Nanobody designs against a bacterial BrnT family toxin

Target, a BrnT family toxin: MDFEWDEAKNEANRLKHGIDFADAVAIFQGPVVTWHDMRMSYGELREISIGAMANAVIVTLVHTDRSGRRRIISARRASRRERIVYETAL

Starting nanobody (VHH), numbered sequentially along the chain: QVQLQESGGGLVQPGGSLRLSCAASGLFFEFQMNGWFRQAPGKEREFVAMISPLGGSTDYADSVKGRFTISRDNGKNTVYLQMDSLKPEDTAVYYCAASEIVRVTGGGPSRGISWGQGTQVTVSS

This is the structural model for those sequences.
């Protein structure tokens, strides 16, 4: 799977959430749970995934498919409720 | 696939209220992301409201904030849209939507959104 992102968004995400997109994409090396994000218009198929990074931090990642490449939009630590969903659905 | 069936649409005067219901099938109802969309004649389907898995957060289109409320009853596998202070511009076919949780390794695609058949809401004097 090939990943891409806007580096300015990655920098903003790192400052805001302490997570670099390059580290966040590691969640796809293990089990993830995923939904389609309904807050977006029909023109963009955004997905929300929860998974564990290499350092075991549970992350919520928003991403979309762009012509076979996975575009990362945002990454943050999973909330308590999101962690419950992840742990229960696994 | 989740099966969704809307009900509760109808004709109402401006300023009135309606409550839409969406019966959902399938396992893990409480872990679905659920939402409502609408489509007016000649327009694209637009987002109205969503409720996160476990009901922890909601979000709304700006055009309905303060007037519409999404909720769900996990015991009845039902999602609701309470619509108050209705306006003629709210006239549309309203669709219930669901995104099932998908467990994958390697980042496979989601299953997409499941849609109901729609229920007509008409706001007219």
């Amino acid at each position: 799977m090939d990943f891409e992102w806007d580096e300015a968004k990655n920098e903003a995400n790192r400052l805001k959430h302490g997570i670099d997109f390059a580290d966040a994409v590691a969640i796809f090396q293990g089990p993830v749970v995923t939904w389609h994000d309904m807050r977006m218009s029909y023109g963009e198929l955004r997905e929300i995934s929860i998974g564990a990074m290499a350092n075991a931090v549970i992350v919520t990642l928003v991403h979309t498919d762009r012509s076979g490449r996975r575009r990362i939009i945002s990454a943050r630590r999973a909330s308590r409720r999101e962690r419950i969903v992840y742990e229960t659905a696994l | 696939q989740v099966q969704l069936q809307e009900s509760g649409g109808g004709l109402v005067q401006p300023g009135g209220s309606l409550r839409l219901s969406c019966a959902a099938s399938g396992l893990f109802f409480e872990f679905q992301m659920n939402g409502w969309f609408r489509q007016a004649p000649g327009k694209e389907r637009e987002f109205v409201a969503m409720i996160s898995p476990l009901g922890g957060s909601t979000d709304y289109a700006d055009s309905v904030k303060g007037r519409f409320t999404i909720s769900r009853d996990n015991g009845k596998n039902t999602v609701y849209l309470q619509m108050d202070s209705l306006k003629p511009e709210d006239t549309a076919v309203y669709y219930c939507a669901a995104s099932e949780i998908v467990r994958v390794t390697g980042g496979g695609p989601s299953r997409g959104i499941s849609w109901g058949q729609g229920t007509q809401v008409t706001v007219s004097s």

All structures and binding effects described here were predicted by computation, not measured in a laboratory.

Design 1 made three swaps in the nanobody: G to Y at position 35, S to R at position 99 and G to D at position 107. The predicted loss was large, and the starting sequence remained the working design. S99 in CDR3 had rested against target W35 and H36 and hydrogen-bonded to the H36 backbone, while both glycines only grazed the target. The variant could not be placed reliably, so crowding by the larger side chains was only a plausible cause.

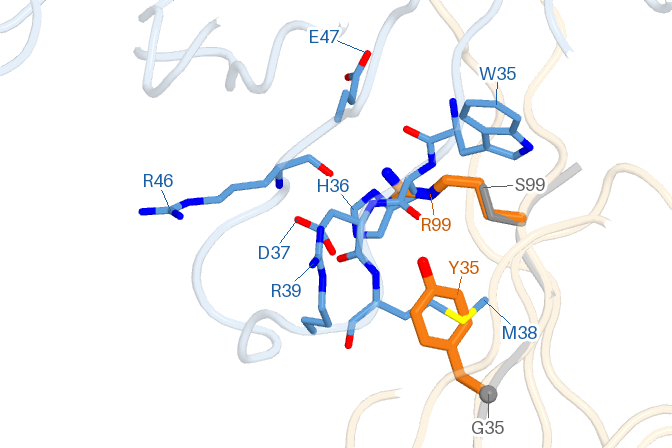
S to R at position 99 and G to Y at position 35, overlaid on the earlier pose near target W35, H36 and M38, with old side chains gray, new ones orange and target residues blue. Only one of the repeated predictions is pictured each time, with dashes for its possible hydrogen bonds; some don't hold up in repeat predictions, and the text doesn't count them.

Design 2 changed M to I at position 33 in CDR1. Predicted affinity was about the same, and the swap was not kept. Isoleucine lay against target W35 and M38 as methionine had, suggesting that either hydrophobic shape could serve.

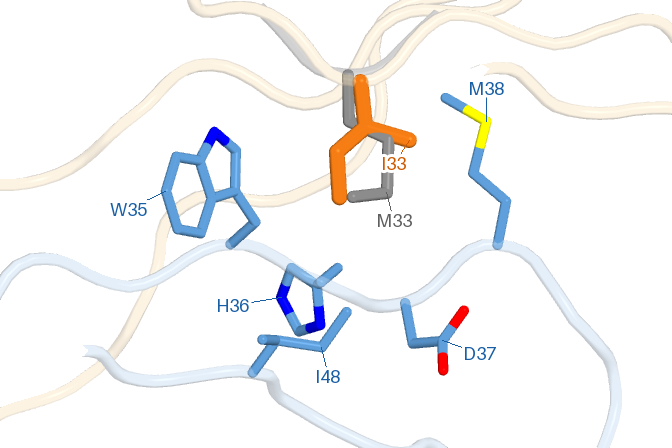
M to I at position 33, beside target W35 and M38.

Design 3 combined M to I at position 33, V to W at position 102 and R to W at position 103. It roughly matched the working design in silico and was set aside. I33 touched the same residues as M33. W102 kept the backbone hydrogen bond to target T34 and added packing there, while W103 traded target L90 for V33 and hydrogen-bonded to the A89 backbone. Binder V104 gained packing with target V32, but binder T105 left target G30. The added bulk brought no evident net benefit.

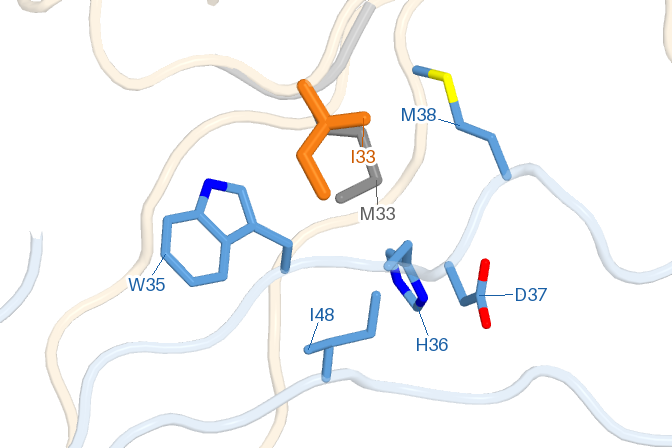
M to I at position 33, with target W35, M38 and I48.

Design 4 changed L to V at position 54, G to R at position 56 and S to N at position 110. The set was expected to reduce affinity and was dropped. L54 in CDR2 had touched target V85, G56 had brushed target R81, and the S110 backbone had bonded to target E47. Without a dependable model of the new complex, no single swap could be blamed.

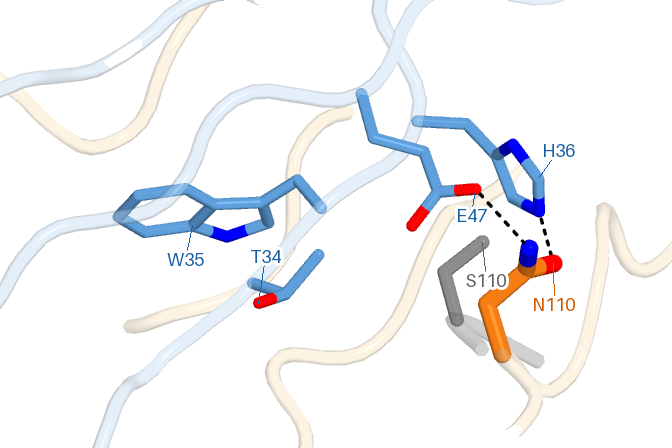
S to N at position 110, near target H36 and E47.

Design 5 changed I to A at position 101. The computed effect was neutral, and isoleucine stayed. Alanine still reached target W35 but no longer V33, which suggested that this V33 contact contributed little.

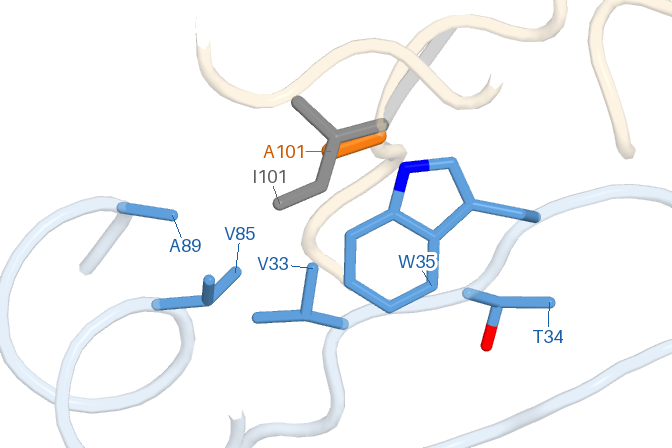
I to A at position 101, beside target V33 and W35.

Design 6 changed F to L at position 31, N to M at position 34 and R to I at position 103. It outperformed the starting sequence in silico and became the working design. L31 preserved the backbone hydrogen bond to target W35 and the packing against V85 and T88 on a target helix. M34, like the asparagine, only skimmed target M38. I103 met target V33 and A89 instead of A89 and L90, a nonpolar patch that may suit an uncharged side chain. Binder P53 also reached target V85, while binder M33 and I113 lost target M38. The swaps' separate contributions were unresolved.

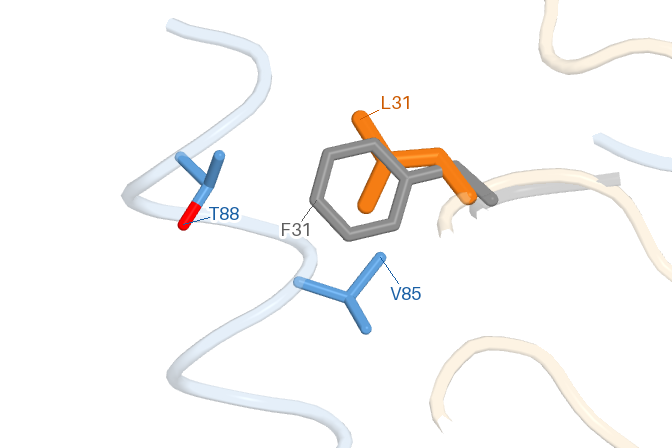
F to L at position 31, beside target V85 and T88.

Design 7 paired M to I at position 33 with G to P at position 112. The result was a predicted gain, and both were carried forward. I33 touched target W35 and M38, where M33 now reached only W35, and binder S110 picked up target W35. P112 made no lasting contact in place of glycine's faint one with target H36, but may have stiffened CDR3. Since I33 had been neutral earlier, the gain could have reflected the proline, the changed background or the combination.

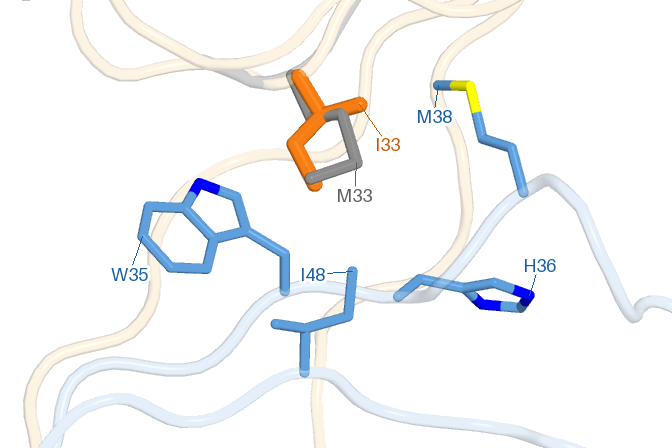
M to I at position 33, among target W35, H36 and M38.

Design 8 changed V to S at position 104. This was expected to enhance affinity and joined the working design. The backbone hydrogen bond to target V32 persisted, binder G106 recovered a backbone bond to target F28, and binder I103 lost target V33. Because position 104 bound through its main chain, a smaller, unbranched side chain may have let the loop settle more comfortably.

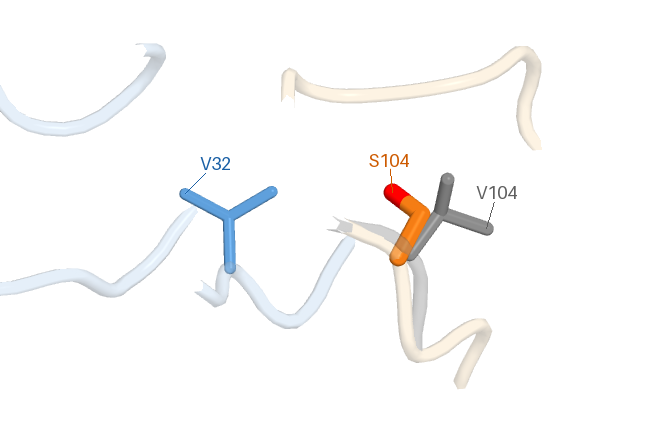
V to S at position 104, next to target V32.

Design 9 changed L to Q at position 54. It underperformed by a wide margin in silico, so leucine was retained. L54 had covered I84 and V85 on the target helix, whereas glutamine lay against target R81. Binder F37 also lost target M38, binder P53 lost target W35, and the binder S110 backbone lost its bond to target E47. A polar amide probably suited the hydrophobic patch poorly, unsettling the wider interface.

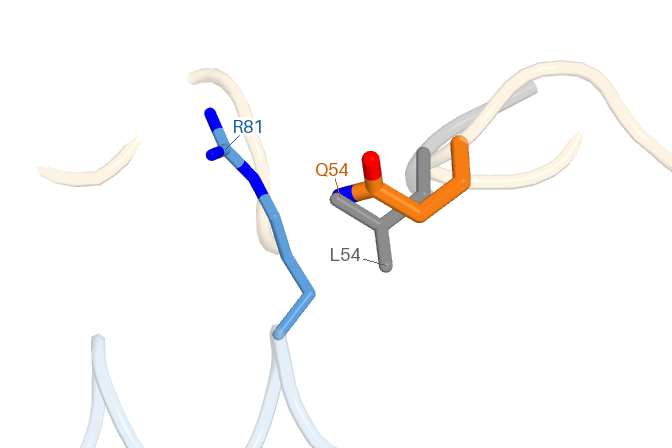
L to Q at position 54 near target R81, with the old binder overlaid on the new pose.

Design 10 changed I to Q at position 33 and S to A at position 110. The pair gave a predicted loss and was discarded. Q33 kept target W35 and M38 and added a hydrogen bond to the M38 backbone, but binder L31 lost its backbone bond to target W35. A110 gave up serine's side-chain bond to target E47, kept the backbone one and added packing with target W35.

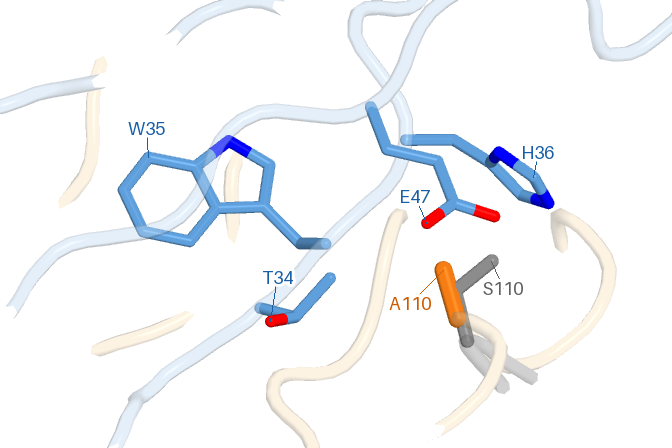
S to A at position 110, beside target W35, H36 and E47.

Design 11 changed T to V at position 105. Modelled affinity hardly moved, and threonine stayed. The similarly shaped valine also sat against target G30, so the hydroxyl appeared dispensable, although binder G106 lost its backbone bond to target F28.

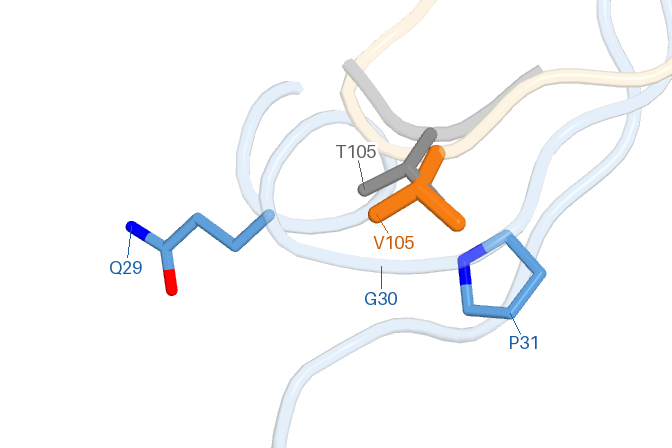
T to V at position 105, near target Q29, G30 and P31.

Design 12 changed S to A at position 110 alone. It was about level with the working design in silico and was not adopted. Alanine again exchanged the side-chain bond to target E47 for contact with target W35. This pointed to Q33 as the likely liability in design 10, perhaps because a polar group fitted poorly against target W35 and M38 despite its extra hydrogen bond.

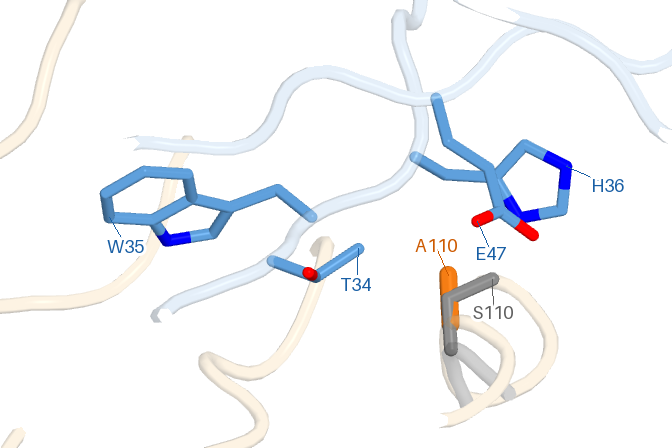
S to A at position 110, with target T34, W35, H36 and E47.

Design 13 changed S to Y at position 99, S to H at position 104 and G to Y at position 107. These swaps were expected to reduce affinity sharply, and none was kept. The old residues had hydrogen-bonded to target H36, V32 and R70, respectively. Three rings may have been too bulky for a loop lying so close to the target, but no trustworthy bound structure emerged to show it.

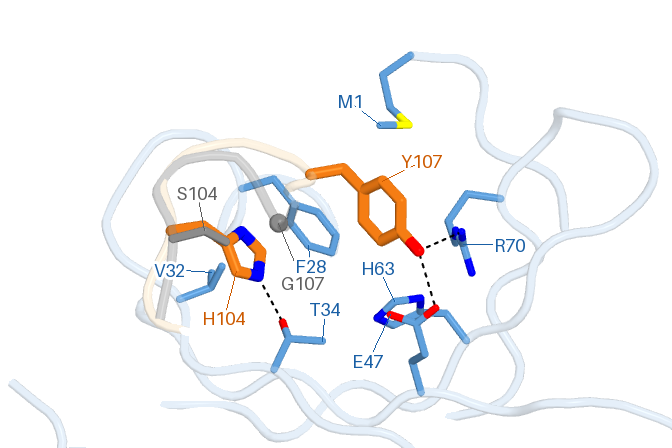
G to Y at position 107 and S to H at position 104, near target F28, V32 and R70.

Design 14 changed G to N at position 55, G to K at position 106 and I to P at position 113. A large predicted loss left the working design unchanged. G55 had grazed target R81, G106 had paired its backbone with target F28, and I113 had leaned on target H36 and M38. The new binding arrangement was uncertain. Removing glycines and adding proline both restrict the backbone, which may have distorted the loops.

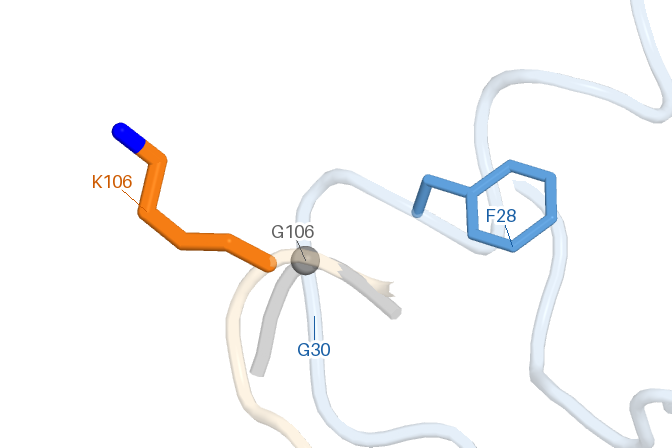
G to K at position 106, beside target F28 and G30.

Design 15 changed M to P at position 50, S to T at position 99 and P to A at position 109. It underperformed heavily in silico and was dropped. M50 had contacted target R39, S99 had fitted against target W35 and H36, and P109 had just reached target E47. No convincing complex was obtained. Proline might have disrupted the strand leading into CDR2, or threonine's extra methyl might have crowded position 99.

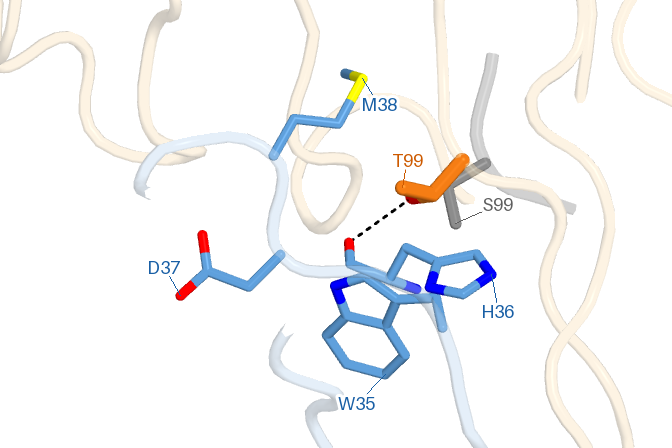
S to T at position 99, beside target W35 and H36.

Design 16 changed L to Y at position 31, I to F at position 101 and P to T at position 112. The predicted loss was steep, and the working design stood. Y31 kept target W35, V85 and T88 but lost A89, which F101 now touched along with target V33 and W35. T112 had no persistent contact, and binder S110 lost both hydrogen bonds to target E47. Competition between the two rings or a looser CDR3 could have been responsible.

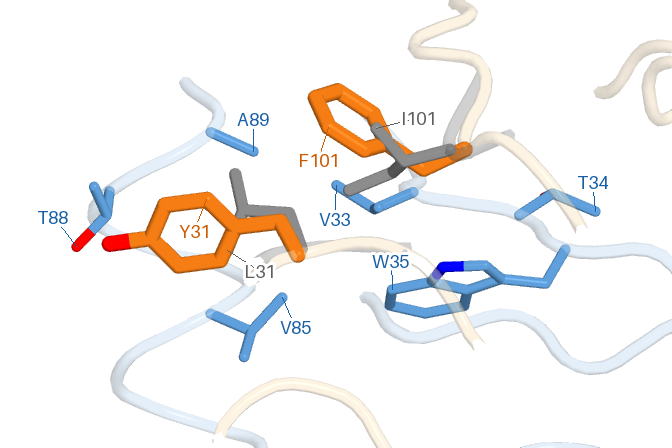
L to Y at position 31 and I to F at position 101, among target V33, W35, V85, T88 and A89.

Design 17 changed L to I at position 31, M to F at position 50 and P to I at position 109. It was expected to reduce affinity greatly and was not taken forward. I31 held none of leucine's contacts with target W35, V85, T88 and A89, and I109 found no stable partner. F50 added target M38 to R39, but binder A97 lost target M38, and binder P53 and S99 came away from target W35. This broad retreat from W35 probably mattered, whichever swap caused it.

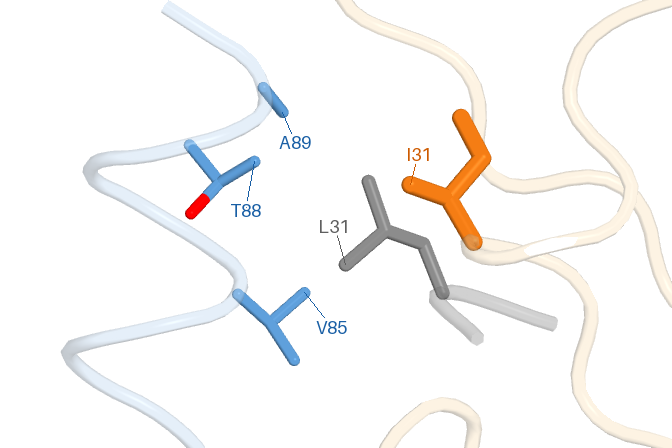
L to I at position 31, near target V85, T88 and A89.

Design 18 changed S to D at position 57, G to P at position 107 and S to A at position 110. It outperformed the working design in silico and replaced it. P107 nestled against target M1, F28 and R70, where glycine had offered a backbone hydrogen bond to R70. A110 touched target W35, H36 and E47 without serine's hydrogen bonds, and position 57 made no regular contact before or after. With A110 neutral alone, proline's packing and rigidity were a plausible explanation, though a contribution from D57 could not be excluded.

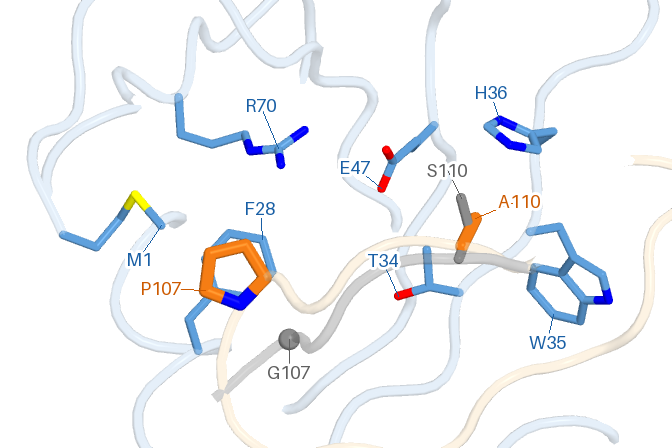
S to A at position 110 and G to P at position 107, with target M1, F28, W35, H36, E47 and R70.

Design 18 was the best overall, with a large predicted gain over the start and a confidently modelled interface. It carried L31, I33, M34, D57, I103, S104, P107, A110 and P112.

Final sequence: QVQLQESGGGLVQPGGSLRLSCAASGLFFELQIMGWFRQAPGKEREFVAMISPLGGDTDYADSVKGRFTISRDNGKNTVYLQMDSLKPEDTAVYYCAASEIVISTGPGPARPISWGQGTQVTVSS

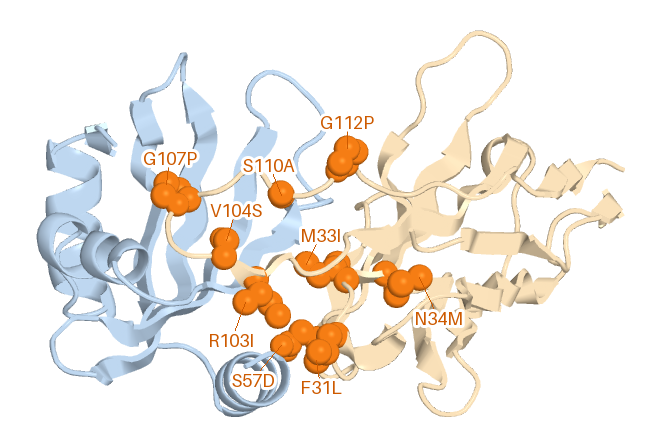
The whole final complex, with the target pale blue, the binder pale orange and side chains that differ from the start as orange spheres.

The predictions favored hydrophobic cover for target W35, M38 and the helix face from I84 to A89, supplied by medium-sized aliphatic side chains at binder positions 31, 33, 54 and 103. Binder F47 and M50 lay against target R39, and binder D59 formed a salt bridge with it. In CDR3, positions 102, 104 and 106 bonded through their backbones to target T34, V32 and F28, with serine preferred over valine at 104. Prolines at 107 and 112 each belonged to a favored combination, while positions 101 and 110 tolerated alanine.

The predictions argued against glutamine at binder position 54 and probably at 33. On the weaker evidence of combined swaps, they also favored keeping S99 and L31, and avoiding proline at 50 or 113 and large or charged side chains at 106 and 107.